The target is RimM, a 16S rRNA processing protein from Streptococcus, or possibly one domain of it. Its site combines the end of a helix, neighbouring loops and several strands, including the C-terminal one. The binder is an antibody Fv, with heavy (HC) and light (LC) variable domains.

Target: MSYGDIKKELKQLCENGWDASFSYAGQNCAIFPNTSTDFLVSIGDNDYHARSYDELINLDISGKTLVEVISKSTDIQYY

Starting design: VH: QVQLVESGPGLVQPSQSLSITCTVSGFSLTSYGVHWVRQSPGKGLEWLGVIWISGNSDYNAAFISRLSITKDNSKSQVFFKMNSLQPNDTAVYYCDRAEGRTKKIDYWGQGTLVTVSA VL: DVLMTQSPLSLPVSLGDQASISCRSSQTQSLFKGNYNLEWYLQKPGQSPKLLIYKASNRLYGVPDRFSGSGSGTDFTLKISRVEAEDLGVYYCFQILNFRGTFGGGTKLEIK

Here is the predicted structure of the unmutated complex.
Amino acid sequence: MSYGDIKKELKQLCENGWDASFSYAGQNCAIFPNTSTDFLVSIGDNDYHARSYDELINLDISGKTLVEVISKSTDIQYY
Amino acid sequence: QVQLVESGPGLVQPSQSLSITCTVSGFSLTSYGVHWVRQSPGKGLEWLGVIWISGNSDYNAAFISRLSITKDNSKSQVFFKMNSLQPNDTAVYYCDRAEGRTKKIDYWGQGTLVTVSA
Amino acid sequence: DVLMTQSPLSLPVSLGDQASISCRSSQTQSLFKGNYNLEWYLQKPGQSPKLLIYKASNRLYGVPDRFSGSGSGTDFTLKISRVEAEDLGVYYCFQILNFRGTFGGGTKLEIK
Repeated sequence: MSYGDIKKELKQLCENGWDASFSYAGQNCAIFPNTSTDFLVSIGDNDYHARSYDELINLDISGKTLVEVISKSTDIQYY
Repeated sequence: QVQLVESGPGLVQPSQSLSITCTVSGFSLTSYGVHWVRQSPGKGLEWLGVIWISGNSDYNAAFISRLSITKDNSKSQVFFKMNSLQPNDTAVYYCDRAEGRTKKIDYWGQGTLVTVSA
Repeated sequence: DVLMTQSPLSLPVSLGDQASISCRSSQTQSLFKGNYNLEWYLQKPGQSPKLLIYKASNRLYGVPDRFSGSGSGTDFTLKISRVEAEDLGVYYCFQILNFRGTFGGGTKLEIK
């Protein structure tokens, strides 16, 4: 997926409250929109929080953005 | 109190279009999605589609070519339109509220019977 | 694309029996850390369906604790520890995956 496609799907996730799951570097990962202003991102055992779409796409995950992480992930599904 | 009420035509001729209006009260369409489900004796419950909080819609693949779901948030109404009805589309049609975070369909309308003449 | 298969199609019981209803998905439904987007509904005669269980195992507020949901992967189960007359009707499992929902075919719980 392109970075633009990933950003579009993440924006819909923030608006609609979709959960996401994916695999990254052999780890199970997820995004949970807890509220409209609290998004939990789990990368294996590490948790990250964002309060908006802009924070979500710019999360620092060990030196990578969430968009970059998803671009290198597999099996992304939305719920 | 949360309520969804389907208003449809009752009887439809073959090859005609079906329009159902779902009027909601007790919650805002800016905070909840709405699913559409039908029930017939031969098929049980059949999921048709959803309109999300954003106004985007998704459809059952078998219906995507002939189904459109839209809404007007200010009128608290969701609009269901299905083209090219045939007798096997006879069913009770429901609109249902979904809580976005937990994905649960927690309130169902009473349903409206739509009969397509043979 | 997802097929949800319920068994049995009909489950005759006596009041007070334990009942067990199965739902199997044609695709792996393992979300993250055991989180599953699977729901159970009961439709009593002449009524709209009502939600009992969401996310495979969470009872909706007001649902008696004799109802329990379990399962993982593709296999999910609804159990009723002691069937009461108000529990009779048709049970459906339901899942949304990749923006599309699918109901199981239903299981009729009835008195033998």

Numbering is sequential along each chain, and residues without an HC or LC label belong to the target. All structures and binding effects here are computed, not measured. Each trial modifies the working design, the best so far, and is compared with it.

## Trial 1

LC F32L + K55T changes a ring lying against target N28, C29, A30, F32 and S42, and a lysine salt-bridged to D19. Computed binding goes down, and the edits are dropped. No reliable pose emerges; losing the broad ring, the charge pair or both could be responsible.

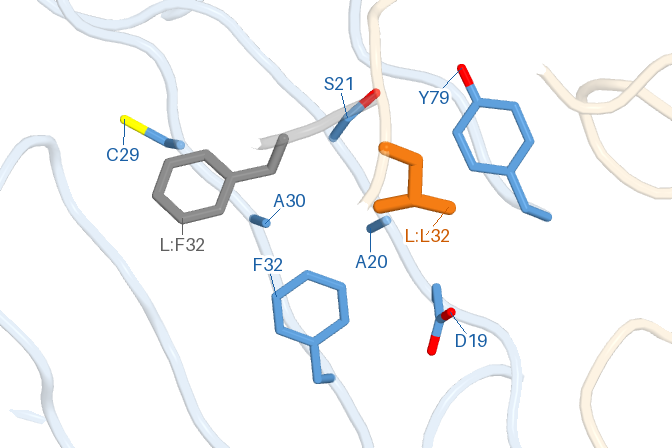
LC F32L near target C29, A30 and F32, with the old side chain gray, the new one orange and target residues blue. These views use one predicted model apiece and draw its polar contacts as dashes; the text counts only contacts that most of the models share.

## Trial 2

HC K103R replaces a lysine that touches target W18 and Y79, hydrogen-bonds to the G17 backbone and pairs with D19. Computed binding is essentially unchanged, so the working design stays. Arginine keeps the aromatic contacts and bonds to the D19 and Y79 backbones, while HC I53 engages N16. These gains may offset the lost lysine bonds.

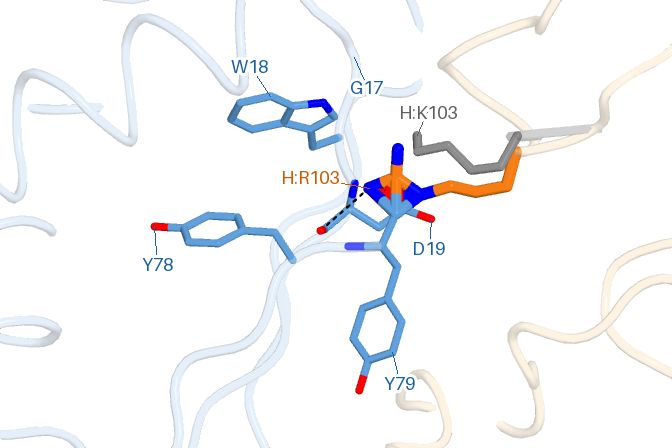
HC K103R with target W18, D19 and Y79.

## Trial 3

HC R101P + LC K33G removes an arginine resting on target P33 and a lysine without a steady contact. The pair is predicted to be damaging and is discarded. The pose is uncertain, but proline restricts a backbone and glycine loosens it, so either could disturb its loop.

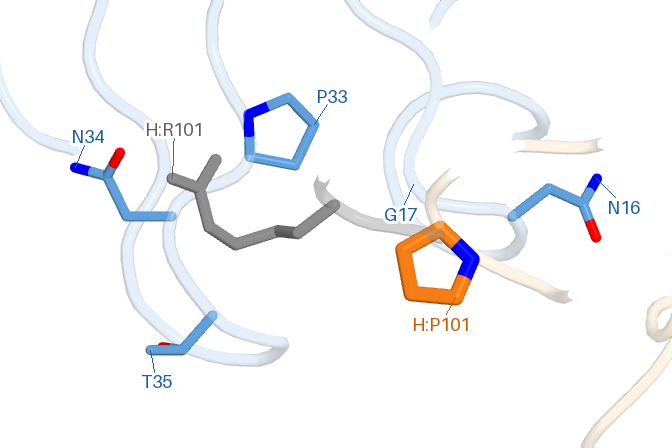
HC R101P near target G17, P33 and T35.

## Trial 4

LC L31V + F99Y alters a leucine against target Y79 and a phenylalanine against W18 and Y78. The variant is inferior by the score and is not kept. With no dependable pose, the cause is unresolved: valine has less reach, and tyrosine adds a hydroxyl at a hydrophobic contact.

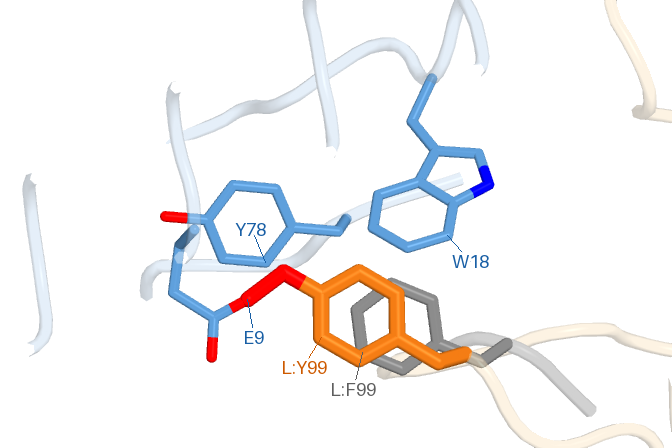
LC F99Y with target E9, W18 and Y78.

## Trial 5

LC L31R changes the same leucine on target Y79, this time alone. The modelled interaction gets weaker, and leucine stays. No pose is trustworthy, though a long, charged side chain plausibly suits this ring less than a compact hydrophobic one.

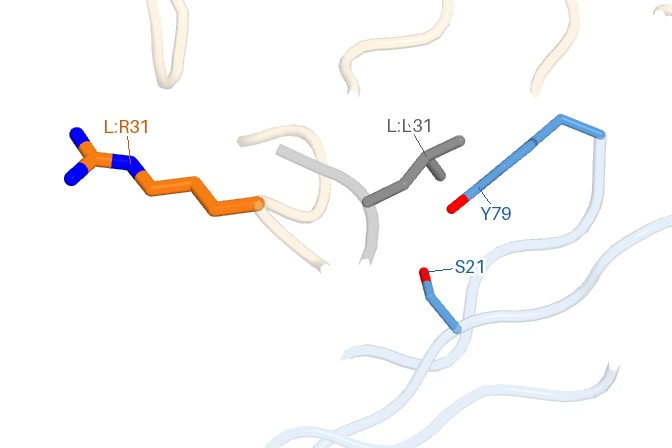
LC L31R beside target S21 and Y79.

## Trial 6

LC N98W replaces an asparagine that bonds to the target Y78 backbone through both its main chain and side chain. It is predicted to be tolerated, without benefit, and is not adopted. Tryptophan lies against target F32 in a different pose, so this says little about its fit in the original arrangement.

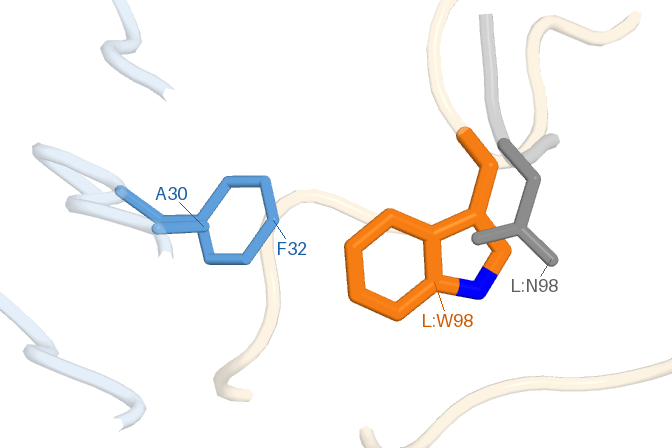
LC N98W near target A30 and F32, with the old binder superimposed on the new pose.

## Trial 7

HC K103R + LC F99L changes the lysine contacting target G17, W18, D19 and Y79, and the phenylalanine on W18 and Y78. Computed binding goes up sharply, and this becomes the working design.

LC L99 keeps both aromatic partners and adds a main-chain hydrogen bond with Y78, although the LC N98 side chain loses its bond there. HC R101 now reaches T35, LC L31 reaches target F32, and LC K33 reaches S42. HC R103 has no steady contact and was neutral alone, which points to the leucine, perhaps helped by the pairing. Its smaller side chain may let the loop settle against the target strand.

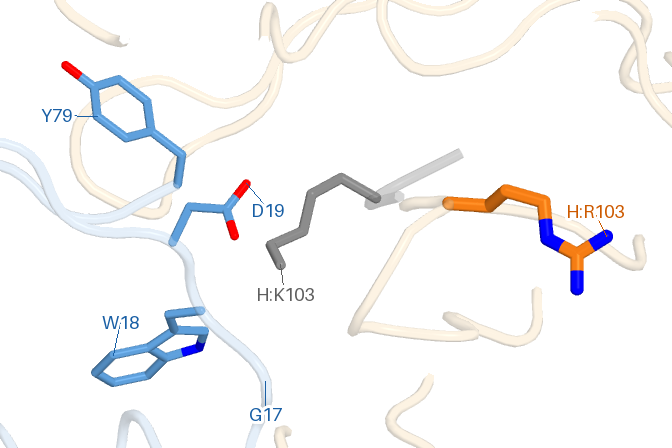
HC K103R near target G17, W18, D19 and Y79.

## Trial 8

HC G100N adds a side chain where glycine only grazes target N16 and G17. The score is level, and glycine is retained. Asparagine is just as peripheral, apparently finding no useful partner, and LC K33 leaves S42.

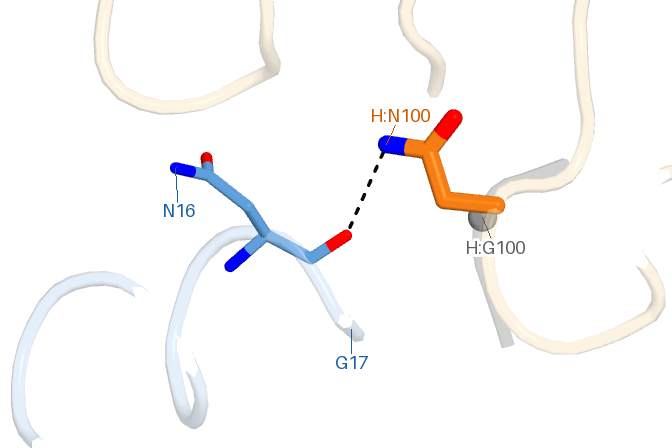
HC G100N beside target N16 and G17.

## Trial 9

LC N98L replaces the asparagine whose main chain bonds with target Y78. The modelled interaction weakens, so the edit is set aside. Leucine touches Q77, but the Y78 bond disappears, as does the contact of LC I96 with Y79. In this pose, backbone pairing seems worth more than added hydrophobic surface.

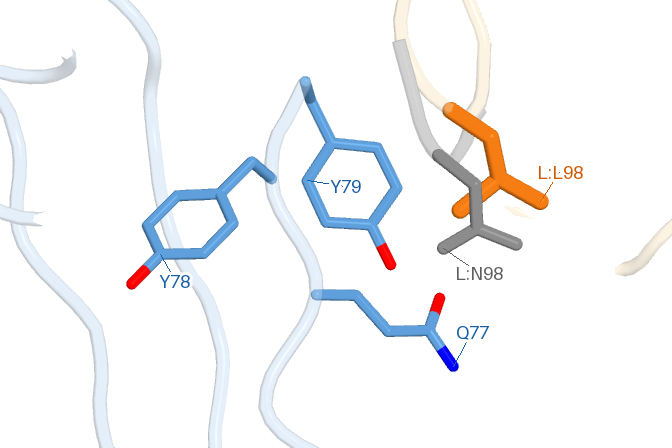
LC N98L with target Q77, Y78 and Y79.

## Trial 10

HC R101G + LC L99Y removes an arginine that bonds to the target C14 backbone and touches G17, T35 and S36, along with the leucine on W18 and Y78. The pair is predicted to be severely damaging and is rejected. No convincing pose remains. Glycine cannot supply the arginine's contacts, and tyrosine restores aromatic bulk, so either may contribute.

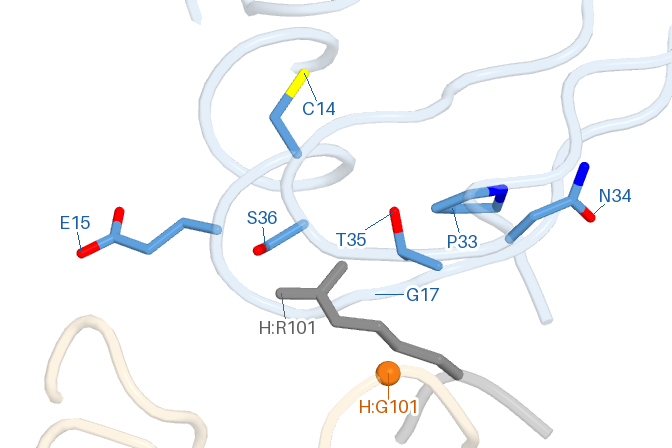
HC R101G near target C14, G17, T35 and S36, with the variant overlaid on the earlier design's pose.

## Trial 11

LC I96V shortens an isoleucine that touches target Y79. The variant is superior by the score and becomes the working design. Valine keeps that contact, and the LC S30 backbone gains a hydrogen bond to Y79, while LC K33 loses its contact with S42. One less carbon may give the terminal tyrosine room to sit better between the LC loops.

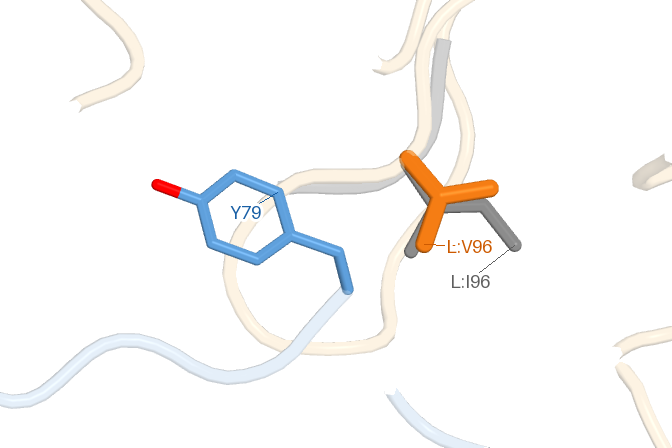
LC I96V against target Y79.

## Trial 12

LC S30F + L31R changes the serine whose backbone bonds to target Y79 and the leucine touching D19, F32 and Y79. Computed binding goes down steeply, and neither edit is kept.

The new phenylalanine meets target S21, F32 and Y79, but the arginine has no steady partner. The Y79 bonds from LC position 30 and HC K104 vanish, and LC F32 leaves N28 and C29. LC L31R is a likely contributor, given trial 5, although the added ring may also displace the loop.

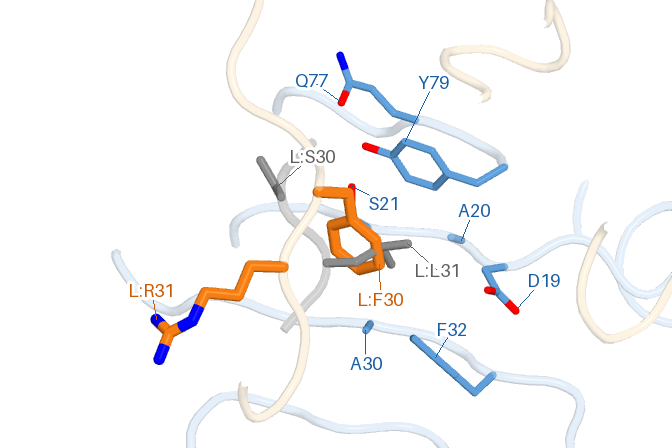
LC S30F + L31R with target D19, S21, F32 and Y79.

## Trial 13

HC R101Y + LC L99I alters the arginine that bonds to the target C14 and E15 backbones and touches G17, T35 and S36, plus the leucine on W18 and Y78. The modelled interaction gets much weaker, leaving the working design in place.

Tyrosine adds contacts with P33 and N34 but loses the E15 bond, while isoleucine keeps the leucine's contacts. The bonds from HC I53 to N16 and HC K104 to Y79 also go. Arginine may better suit the carbonyls at the helix end, but an effect of isoleucine's branching cannot be excluded.

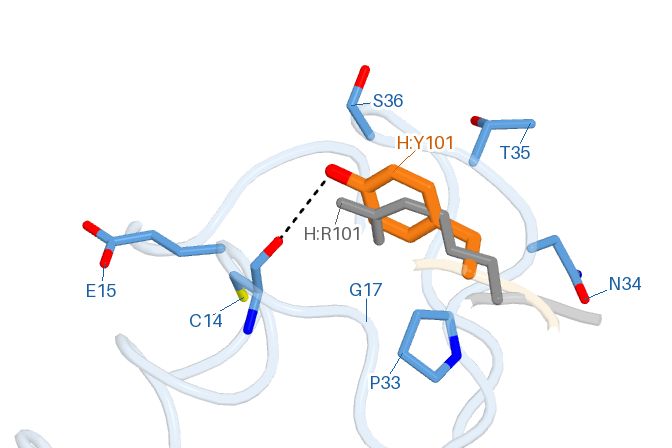
HC R101Y with target C14, E15, P33 and T35.

## Trial 14

HC W52Y + LC V96I changes the tryptophan against target N16 and W18 and restores the isoleucine at Y79. The variant is far inferior by the score and is discarded.

Tyrosine gains a hydrogen bond to W18, and HC N56 bonds to N16. However, the HC I53 and S54 backbones release N16, and HC K104 releases Y79. Undoing trial 11 probably explains part of the decline, and the smaller ring may also support its loop less well.

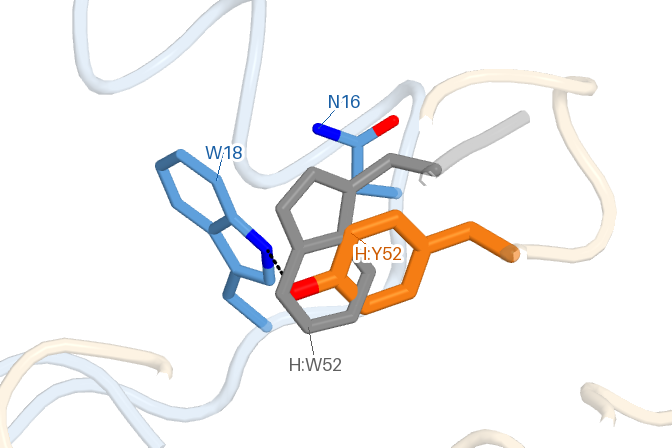
HC W52Y with target N16 and W18.

## Trial 15

LC F32M + N37L replaces the ring on target N28, C29, A30 and S42 and an asparagine touching Y79. Computed binding goes down, so the edits are not retained. Leucine still touches Y79, but methionine only brushes target F32. LC S30 loses its Y79 bond, and LC L31 leaves D19. A flexible chain may cover this strand surface poorly, although neither edit is isolated.

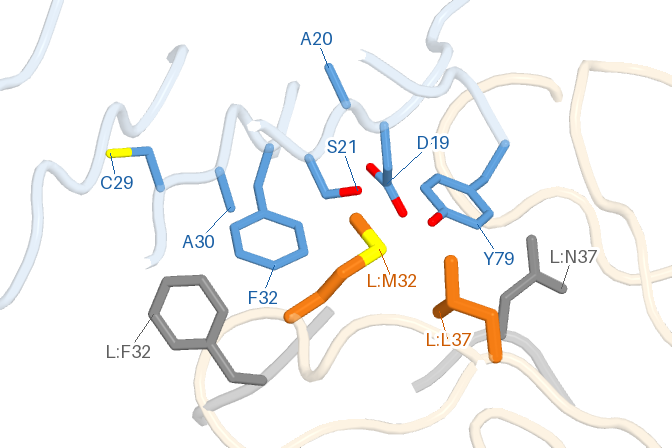
LC F32M + N37L near target C29, A30, F32 and Y79.

## What the predictions favor

The best design comes from trial 11 and carries HC K103R + LC I96V + LC F99L. Its modelled interface is confident, and its predicted binding is far stronger than that of the start.

Final design: VH: QVQLVESGPGLVQPSQSLSITCTVSGFSLTSYGVHWVRQSPGKGLEWLGVIWISGNSDYNAAFISRLSITKDNSKSQVFFKMNSLQPNDTAVYYCDRAEGRTRKIDYWGQGTLVTVSA VL: DVLMTQSPLSLPVSLGDQASISCRSSQTQSLFKGNYNLEWYLQKPGQSPKLLIYKASNRLYGVPDRFSGSGSGTDFTLKISRVEAEDLGVYYCFQVLNLRGTFGGGTKLEIK

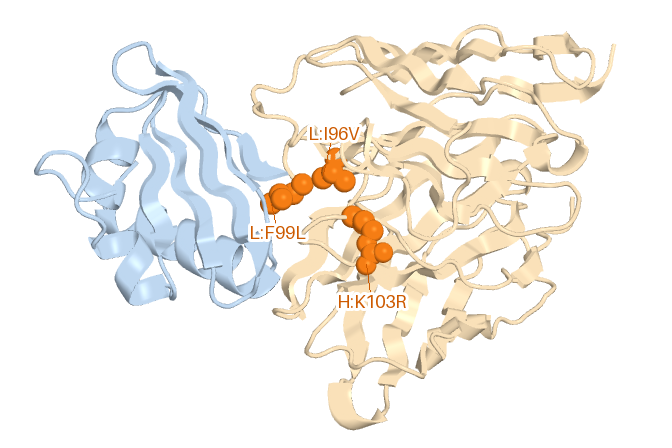
The final complex, with the target pale blue, the binder pale orange and side chains that differ from the start as orange spheres.

The predictions favor compact hydrophobic side chains around target W18, Y78 and Y79: leucine at LC 31 and 99, and valine at LC 96. These accompany main-chain bonds from LC N98 and L99 to Y78, and from LC S30 to Y79.

They also support keeping the LC F32 ring over target N28 to A30, the HC W52 ring against N16 and W18, and HC R101 as a hydrogen-bond donor to the C14 and E15 backbones. That evidence is less direct, since these positions change only in paired edits.

Arginine at LC 31 and leucine at LC 98 are disfavored, as are the tested combinations with tyrosine or isoleucine at LC 99. Above all, the predictions argue against extra side-chain contact that costs backbone hydrogen bonds around target N16, Y78 and Y79.